# Interface chemistry of a minibinder against a Clostridium HPt domain

The surface covered by the binder was a largely helical face of an HPt domain-containing protein from Clostridium. It ran from a patch of tyrosine and aliphatic side chains, across a polar centre, to a leucine and isoleucine bordered by acidic residues. An 82-residue minibinder laid its first two helices along this face.

Target sequence: MNITEKDLVVEVKEKYRDLVPIFLNARLSDVEKLEVAVEFSDFETVGLIGHSIHGAGGSYGFQFASKLGEELEAAAARENSTEIIAIINSLREYLASVKVTYID

Starting binder sequence: MDEELYDILEDMKDDIADLSNKKDLSPSVIEIVKFKFKEYIQMLKVLMDQSDDDDDEEEIEEQIRKLIAEYKEFIEKVKETQ

Folding the sequences together gives this model.
């Protein structure tokens, strides 16, 4: 999964500014849970977390996170640990690099 | 009144409903659901504290009460399956 420069910019309404740290911290926690789950071949957990990231990412405008969540869900259905690990790494890199711009 | 607020609230309710209505509650699923309840309650409290509109604040407070009640029901469901 290749992250482009415009994937890294997310526009959020000012009134929702204080939700952003909560959202991002929860996704970092998801990364940690995903790492444990894939280590134990717990593909059910990977799929559930992927599904949740897909929905939450879309709702908050973090479209690239949403796409990674969808891909996690698909990779879990294939039970493909190599794909899952690559997606987890992409998600971690995205969360470390994403820039949030606040608008009215 | 805000369409974006209502969308956020609806998505939260849908996510919780999808997770908490599973018939086979593995330990992993249980922990995911608990985490999601806590995440959403925290977000709702932030939205409530920031509200300038008493009608929006009251609506958010009602959603917090409903979510806490759903969490208690989920916990009781988990105890019954043990």
């Amino acid at each position: 999964m290749n992250i482009t420069e415009k994937d890294l910019v997310v526009e959020v309404k000012e009134k929702y500014r204080d939700l952003v740290p909560i959202f991002l911290n929860a996704r970092l926690s998801d990364v940690e849970k995903l790492e444990v789950a894939v280590e134990f071949s717990d593909f059910e957990t990977v799929g559930l977390i992927g599904h949740s990231i897909h929905g939450a990412g879309g709702s908050y405008g973090f479209q690239f996170a949403s796409k990674l969540g969808e891909e996690l869900e698909a990779a879990a259905a294939r039970e493909n640990s190599t794909e899952i690990i690559a997606i987890i790494n992409s998600l971690r890199e995205y969360l470390a690099s994403v820039k949030v711009t606040y608008i009215d | 009144m805000d369409e974006e607020l209502y969308d956020i609230l609806e998505d939260m309710k849908d996510d919780i409903a999808d997770l908490s209505n599973k018939k086979d509650l593995s330990p992993s699923v249980i922990e995911i659901v608990k985490f999601k309840f806590k995440e959403y309650i925290q977000m709702l409290k932030v939205l409530m504290d920031q509200s300038d509109d008493d009608d929006d604040e009251e609506e958010i407070e009602e959603q917090i009460r409903k979510l806490i009640a759903e969490y208690k029901e989920f916990i009781e469901k988990v105890k019954e399956t043990q």

All structures and binding outcomes described here were computed, and none was measured. Each variant was made from, and compared with, the best design up to that point, called the template. Edits always refer to binder residues.

## The aliphatic patch and the edge of the first helix

Ile32Leu was predicted to be beneficial and became the template. Both isomers rested against target Ile49 from the second helix, and binder Asp11 lost a hydrogen bond to target Ser59, so the contacts did not explain the gain. Leucine's greater preference for helices may have contributed.

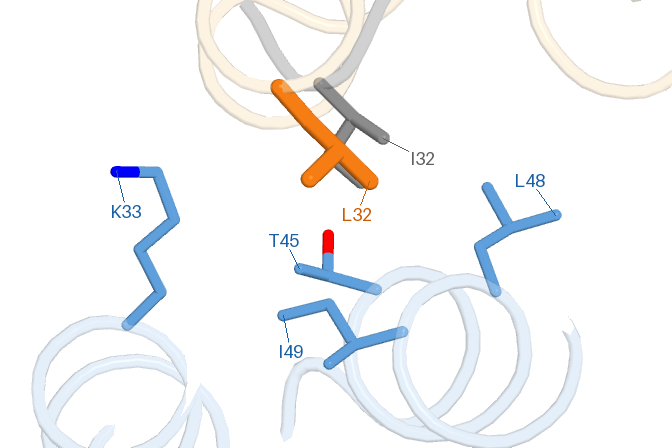
Ile32Leu, with the old side chain in gray, the new one in orange, and target Lys33, Thr45, Leu48 and Ile49 in blue. The close-ups each come from a single predicted structure, whose polar contacts are dashed; only those that persist from model to model count as bonds in the text.

Asp7Met, in the first helix, was predicted to be neutral and was not kept. Either side chain only grazed target Ser59, which suggested that the position was too peripheral to reward a hydrophobic group.

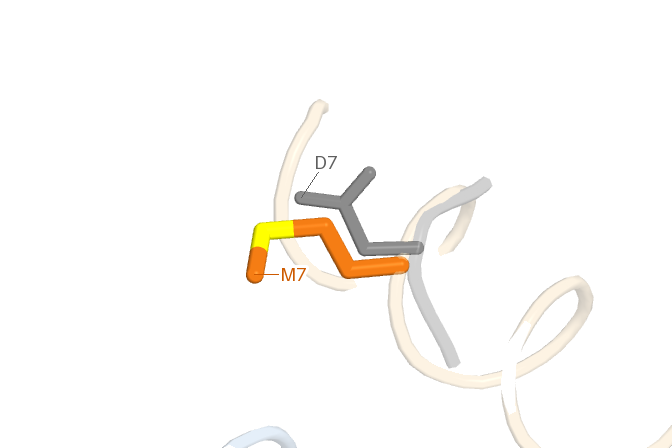
Asp7Met, with no target residue near enough to be drawn.

## Contacts along both helices

With Ser28Ala + Glu39Trp, the modelled interface deteriorated sharply, and the template stood. In the second helix, Ser28 had lightly touched target Asp42 and Thr45, while Glu39 had lain against target Ala26 and formed a salt bridge with target Arg27. The variant could not be placed reliably on the target. Replacing that charge pair with a bulky ring was a plausible cause, although neither edit was tested alone.

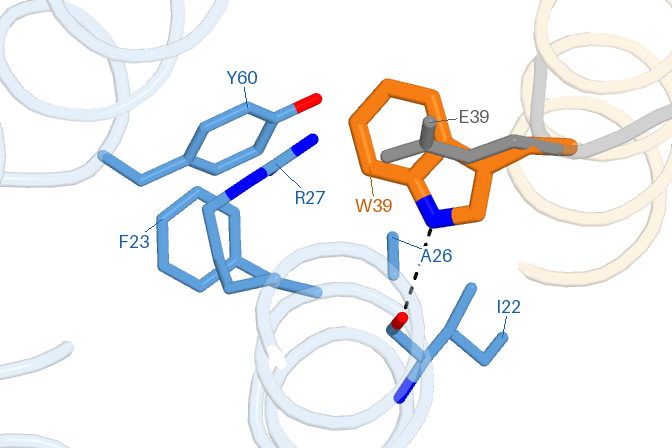
Glu39Trp among target Ile22, Phe23, Ala26, Arg27 and Tyr60.

Asp11Asn + Val29Ile was predicted to bind more tightly, and both edits were carried forward. In the first helix, Asn11 kept the aspartate's contacts with target Gly55 and Ser59 while shedding its charge. In the second, Ile29 retained target Leu48 and, being one carbon larger, also reached target Glu44. Either easier burial of a neutral amide or fuller packing could have been responsible.

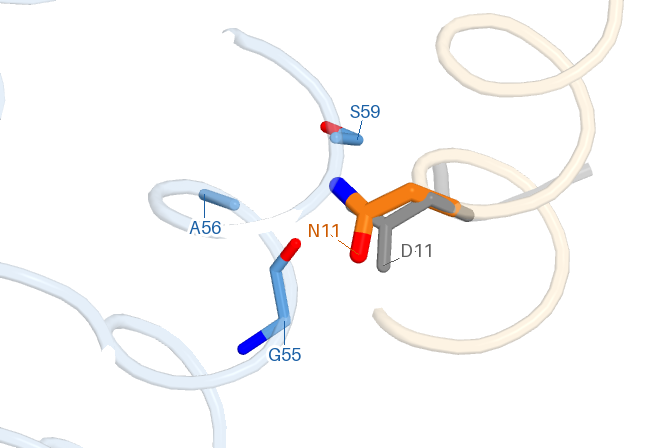
Asp11Asn beside target Gly55, Ala56 and Ser59.

Asp15Glu + Phe35Leu left predicted binding essentially unchanged and was set aside. Binder Glu15 preserved the aspartate's hydrogen bond to target Ser52. Binder Phe35 had spanned target Ala26, Ser29 and Lys33, whereas leucine met only the last of these. New contacts from binder Asp2 and Leu5 to target Tyr16 may have offset that loss.

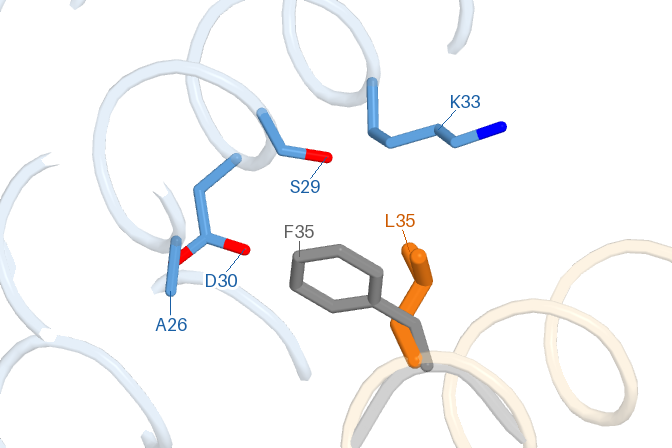
Phe35Leu facing target Ala26, Ser29, Asp30 and Lys33.

## The polar centre and the tyrosine patch

Lys36His was predicted to boost binding and entered the template. The lysine, in the second helix, had donated a hydrogen bond to target Ser52 but held its positive charge near target Arg27. Histidine, shorter and mostly uncharged, only brushed target Arg27, Asp30 and Ser52. Relief of repulsion probably outweighed the lost bond.

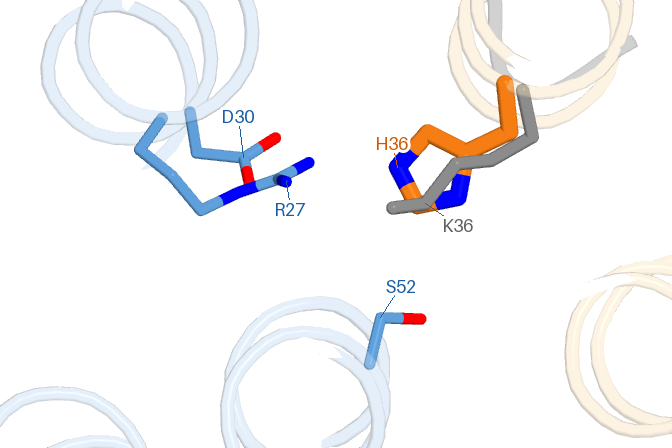
Lys36His near target Arg27, Asp30 and Ser52.

Glu4Tyr + Met12His improved the modelled interface, and both first-helix edits were retained. Binder Glu4 had touched target Tyr16 and formed a salt bridge with target Lys13. Tyr4 gave up the bridge, lay against target Tyr16 and Tyr60, and hydrogen-bonded to the latter's backbone. Binder His12 also bonded to target Tyr60, which methionine had scarcely reached. Closer engagement of the tyrosines apparently compensated for lost polar contacts, including a bridge from binder Asp2 to target Lys15, but the two contributions could not be separated.

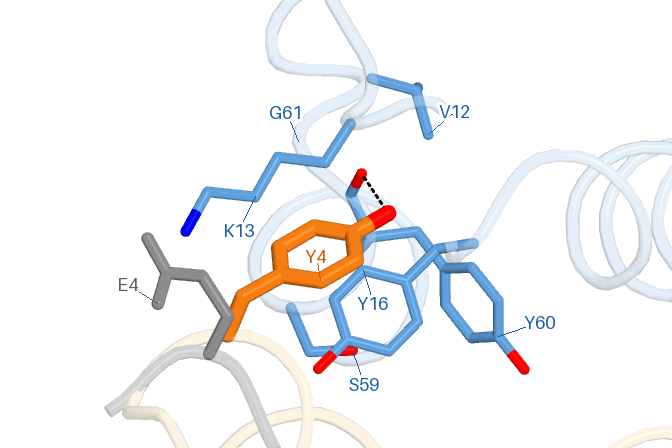
Glu4Tyr with target Lys13, Tyr16, Tyr60 and their neighbours.

## Charged side chains at the centre and rim

Lys22Arg + His36Arg was predicted to be neutral, leaving the template as it was. In a binder loop, Arg22 kept the lysine's contact with target Leu48 and added a salt bridge to target Glu44. Binder Arg36 paired with target Asp30 but returned a positive charge to the vicinity of target Arg27. These effects may have cancelled.

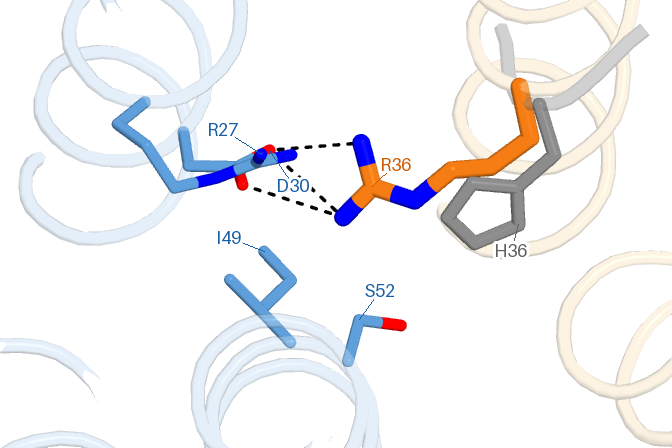
His36Arg, from the variant containing Lys22Arg, with target Arg27, Asp30, Ile49 and Ser52.

Asp7Arg + His36Arg was predicted to bind more weakly and was discarded. Binder Arg7 went beyond the aspartate's glancing contact to bond with the backbone of target Ser59. Binder Arg36 engaged target Asp30 and Ser52, again close to target Arg27. The added polar bonds seemed insufficient to pay for that proximity.

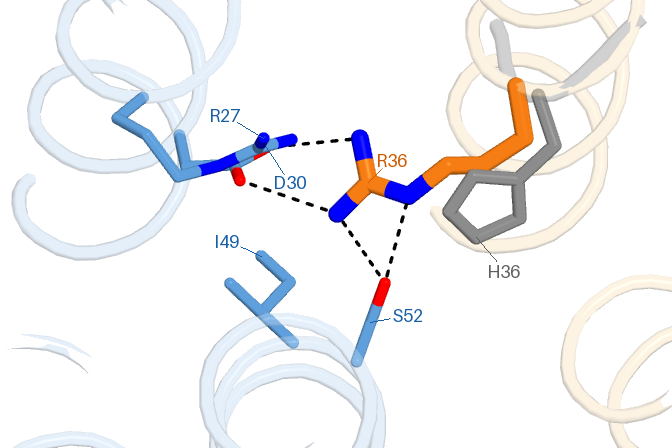
His36Arg, from the variant containing Asp7Arg, with target Arg27, Asp30, Ile49 and Ser52.

His36Arg alone was predicted to be deleterious, so histidine stayed. Where histidine had hardly met target Ser52, arginine hydrogen-bonded to it and formed a salt bridge with target Asp30. Together with the lysine comparison, this implied that a long cation beside target Arg27 cost more than its bonds returned.

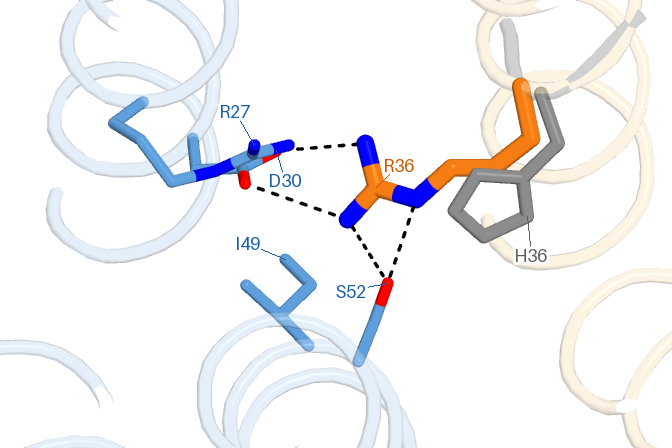
The single edit His36Arg amid target Arg27, Asp30, Ile49 and Ser52.

Ser28Arg made no appreciable difference to predicted binding and was not adopted. Serine had only skimmed the rim, whereas arginine lay across target Ala37, Phe40 and Thr45 and formed a salt bridge with target Asp42. Exposed ion pairs often yield little, because water competes for both partners, and that may have applied here.

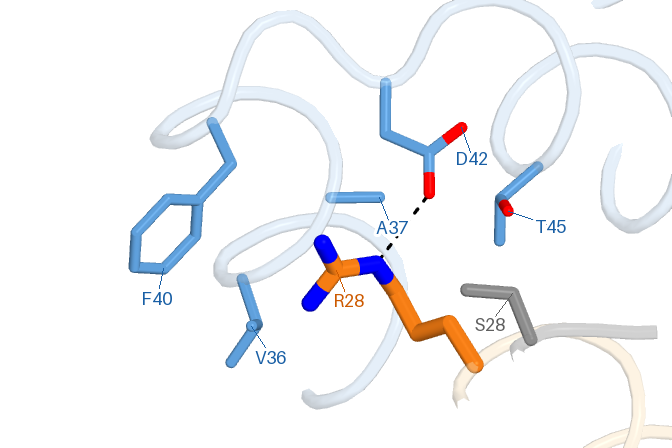
Ser28Arg alongside target Val36, Ala37, Phe40, Asp42 and Thr45.

Gln50Met, at the far end of the second helix, was predicted to be neutral, and glutamine remained. Faint contacts with target Lys15 and Asp18 gave way to packing against target Tyr16, apparently an even exchange.

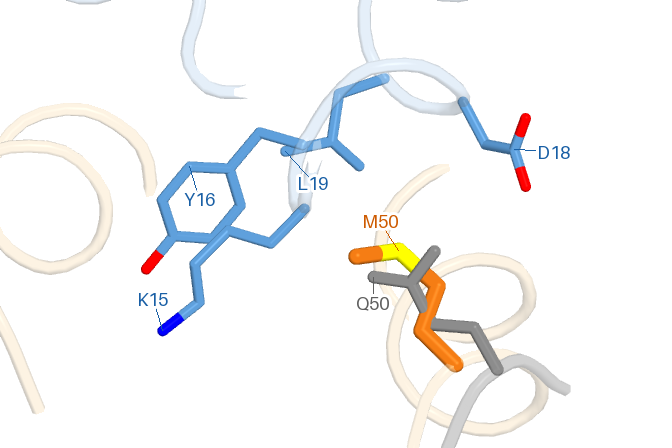
Gln50Met near target Lys15, Tyr16, Asp18 and Leu19.

With Asp7Arg + Ser28Arg, the modelled interface neither improved nor deteriorated, and the template was unchanged. In place of marginal contacts, binder Arg7 leaned on target Ser59 and binder Arg28 again paired with target Asp42. This supported the inference that His36Arg had been the liability when combined with Asp7Arg.

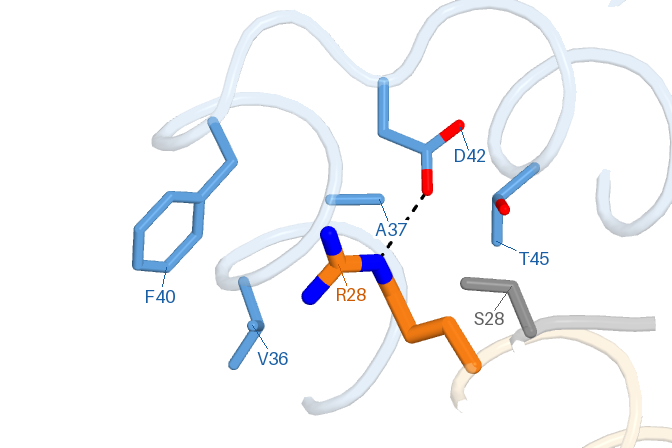
Ser28Arg, from the variant containing Asp7Arg, with target Val36, Ala37, Phe40, Asp42 and Thr45.

Asn11Asp + Glu39Lys was predicted to diminish binding greatly and was rejected. Binder Asp11 kept its contact with target Gly55 but exchanged packing against target Ser59 for a hydrogen bond to the backbone of target Ala56. Binder Lys39 still touched target Ala26, but the salt bridge to target Arg27 was gone. Since earlier templates had tolerated Asp11, the charge reversal was the likelier main cause, though it was not isolated.

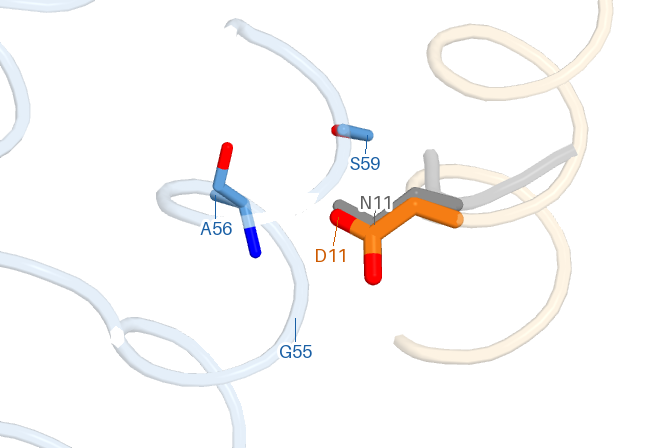
Asn11Asp next to target Gly55, Ala56 and Ser59.

## The surface around target Tyr16 and Leu19

Gln42Gly + Leu47Phe was predicted to be deleterious and was dropped. Glycine nearly abolished the glutamine's contact with target Ile22, and phenylalanine met target Tyr16 where leucine had met target Leu19. Lost packing and glycine's tendency to loosen a helix were both possible explanations.

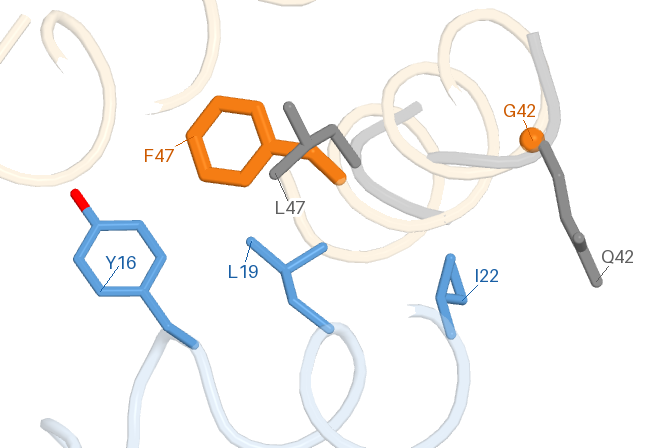
Gln42Gly + Leu47Phe opposite target Tyr16, Leu19 and Ile22.

Leu5Glu + Ile8Lys was predicted to bind far more weakly, and neither edit was kept. In the first helix, Leu5 had covered target Tyr16, and Ile8 had covered target Ser59 and Tyr60. No dependable binding geometry emerged for the variant, presumably because charged groups were poor substitutes for hydrocarbon against these rings.

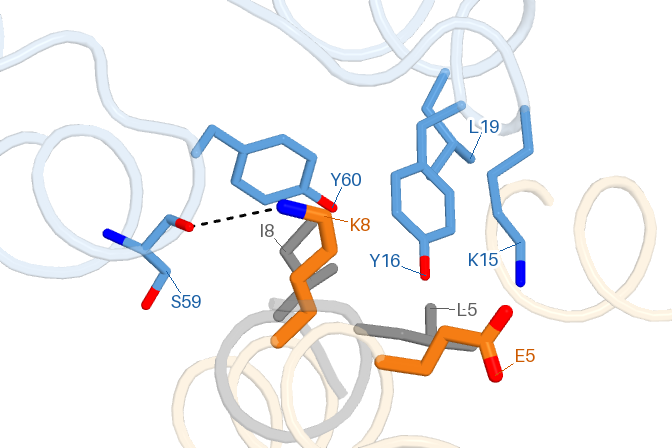
Leu5Glu + Ile8Lys with target Lys15, Tyr16, Leu19, Ser59 and Tyr60.

## The interface as a whole

The best design combined Glu4Tyr + Asp11Asn + Met12His + Val29Ile + Ile32Leu + Lys36His. It was predicted to bind far more tightly than the starting binder, with a confidently modelled interface.

Final binder sequence: MDEYLYDILENHKDDIADLSNKKDLSPSIIELVKFHFKEYIQMLKVLMDQSDDDDDEEEIEEQIRKLIAEYKEFIEKVKETQ

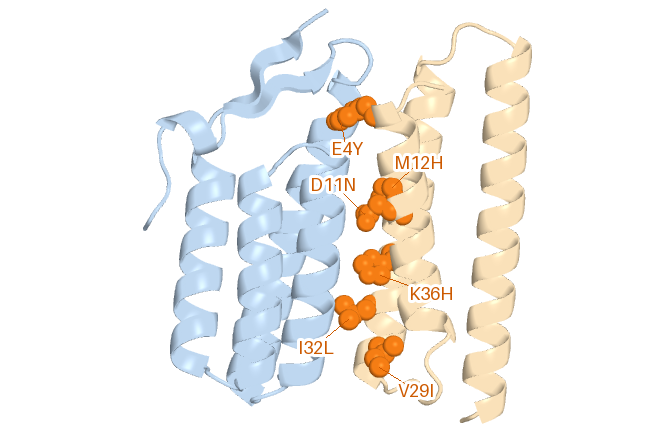
The final complex, with the target in pale blue, the binder in pale orange and the side chains that differ from the start as orange spheres.

The predictions favored nonpolar cover at both ends of the site. At one end, binder Tyr4, Leu5 and Ile8 covered target Tyr16 and Tyr60, with binder His12 supplying a hydrogen bond, while binder Gln42, Met43, Val46 and Leu47 covered target Leu19 and Ile22. At the other, aliphatic side chains at binder positions 29 and 32 met target Leu48 and Ile49. Between them, the favored binder had a neutral amide at 11, an acid at 15 bonding to target Ser52, histidine at 36, and glutamate at 39 paired with target Arg27. Several of these preferences rested on paired edits.

The predictions argued against lysine or arginine at 36 and, from paired edits, against losing the acid at 39, charging positions 5 and 8, or combining glycine at 42 with phenylalanine at 47. Extra contacts at peripheral positions 7, 28 and 50 brought no predicted benefit.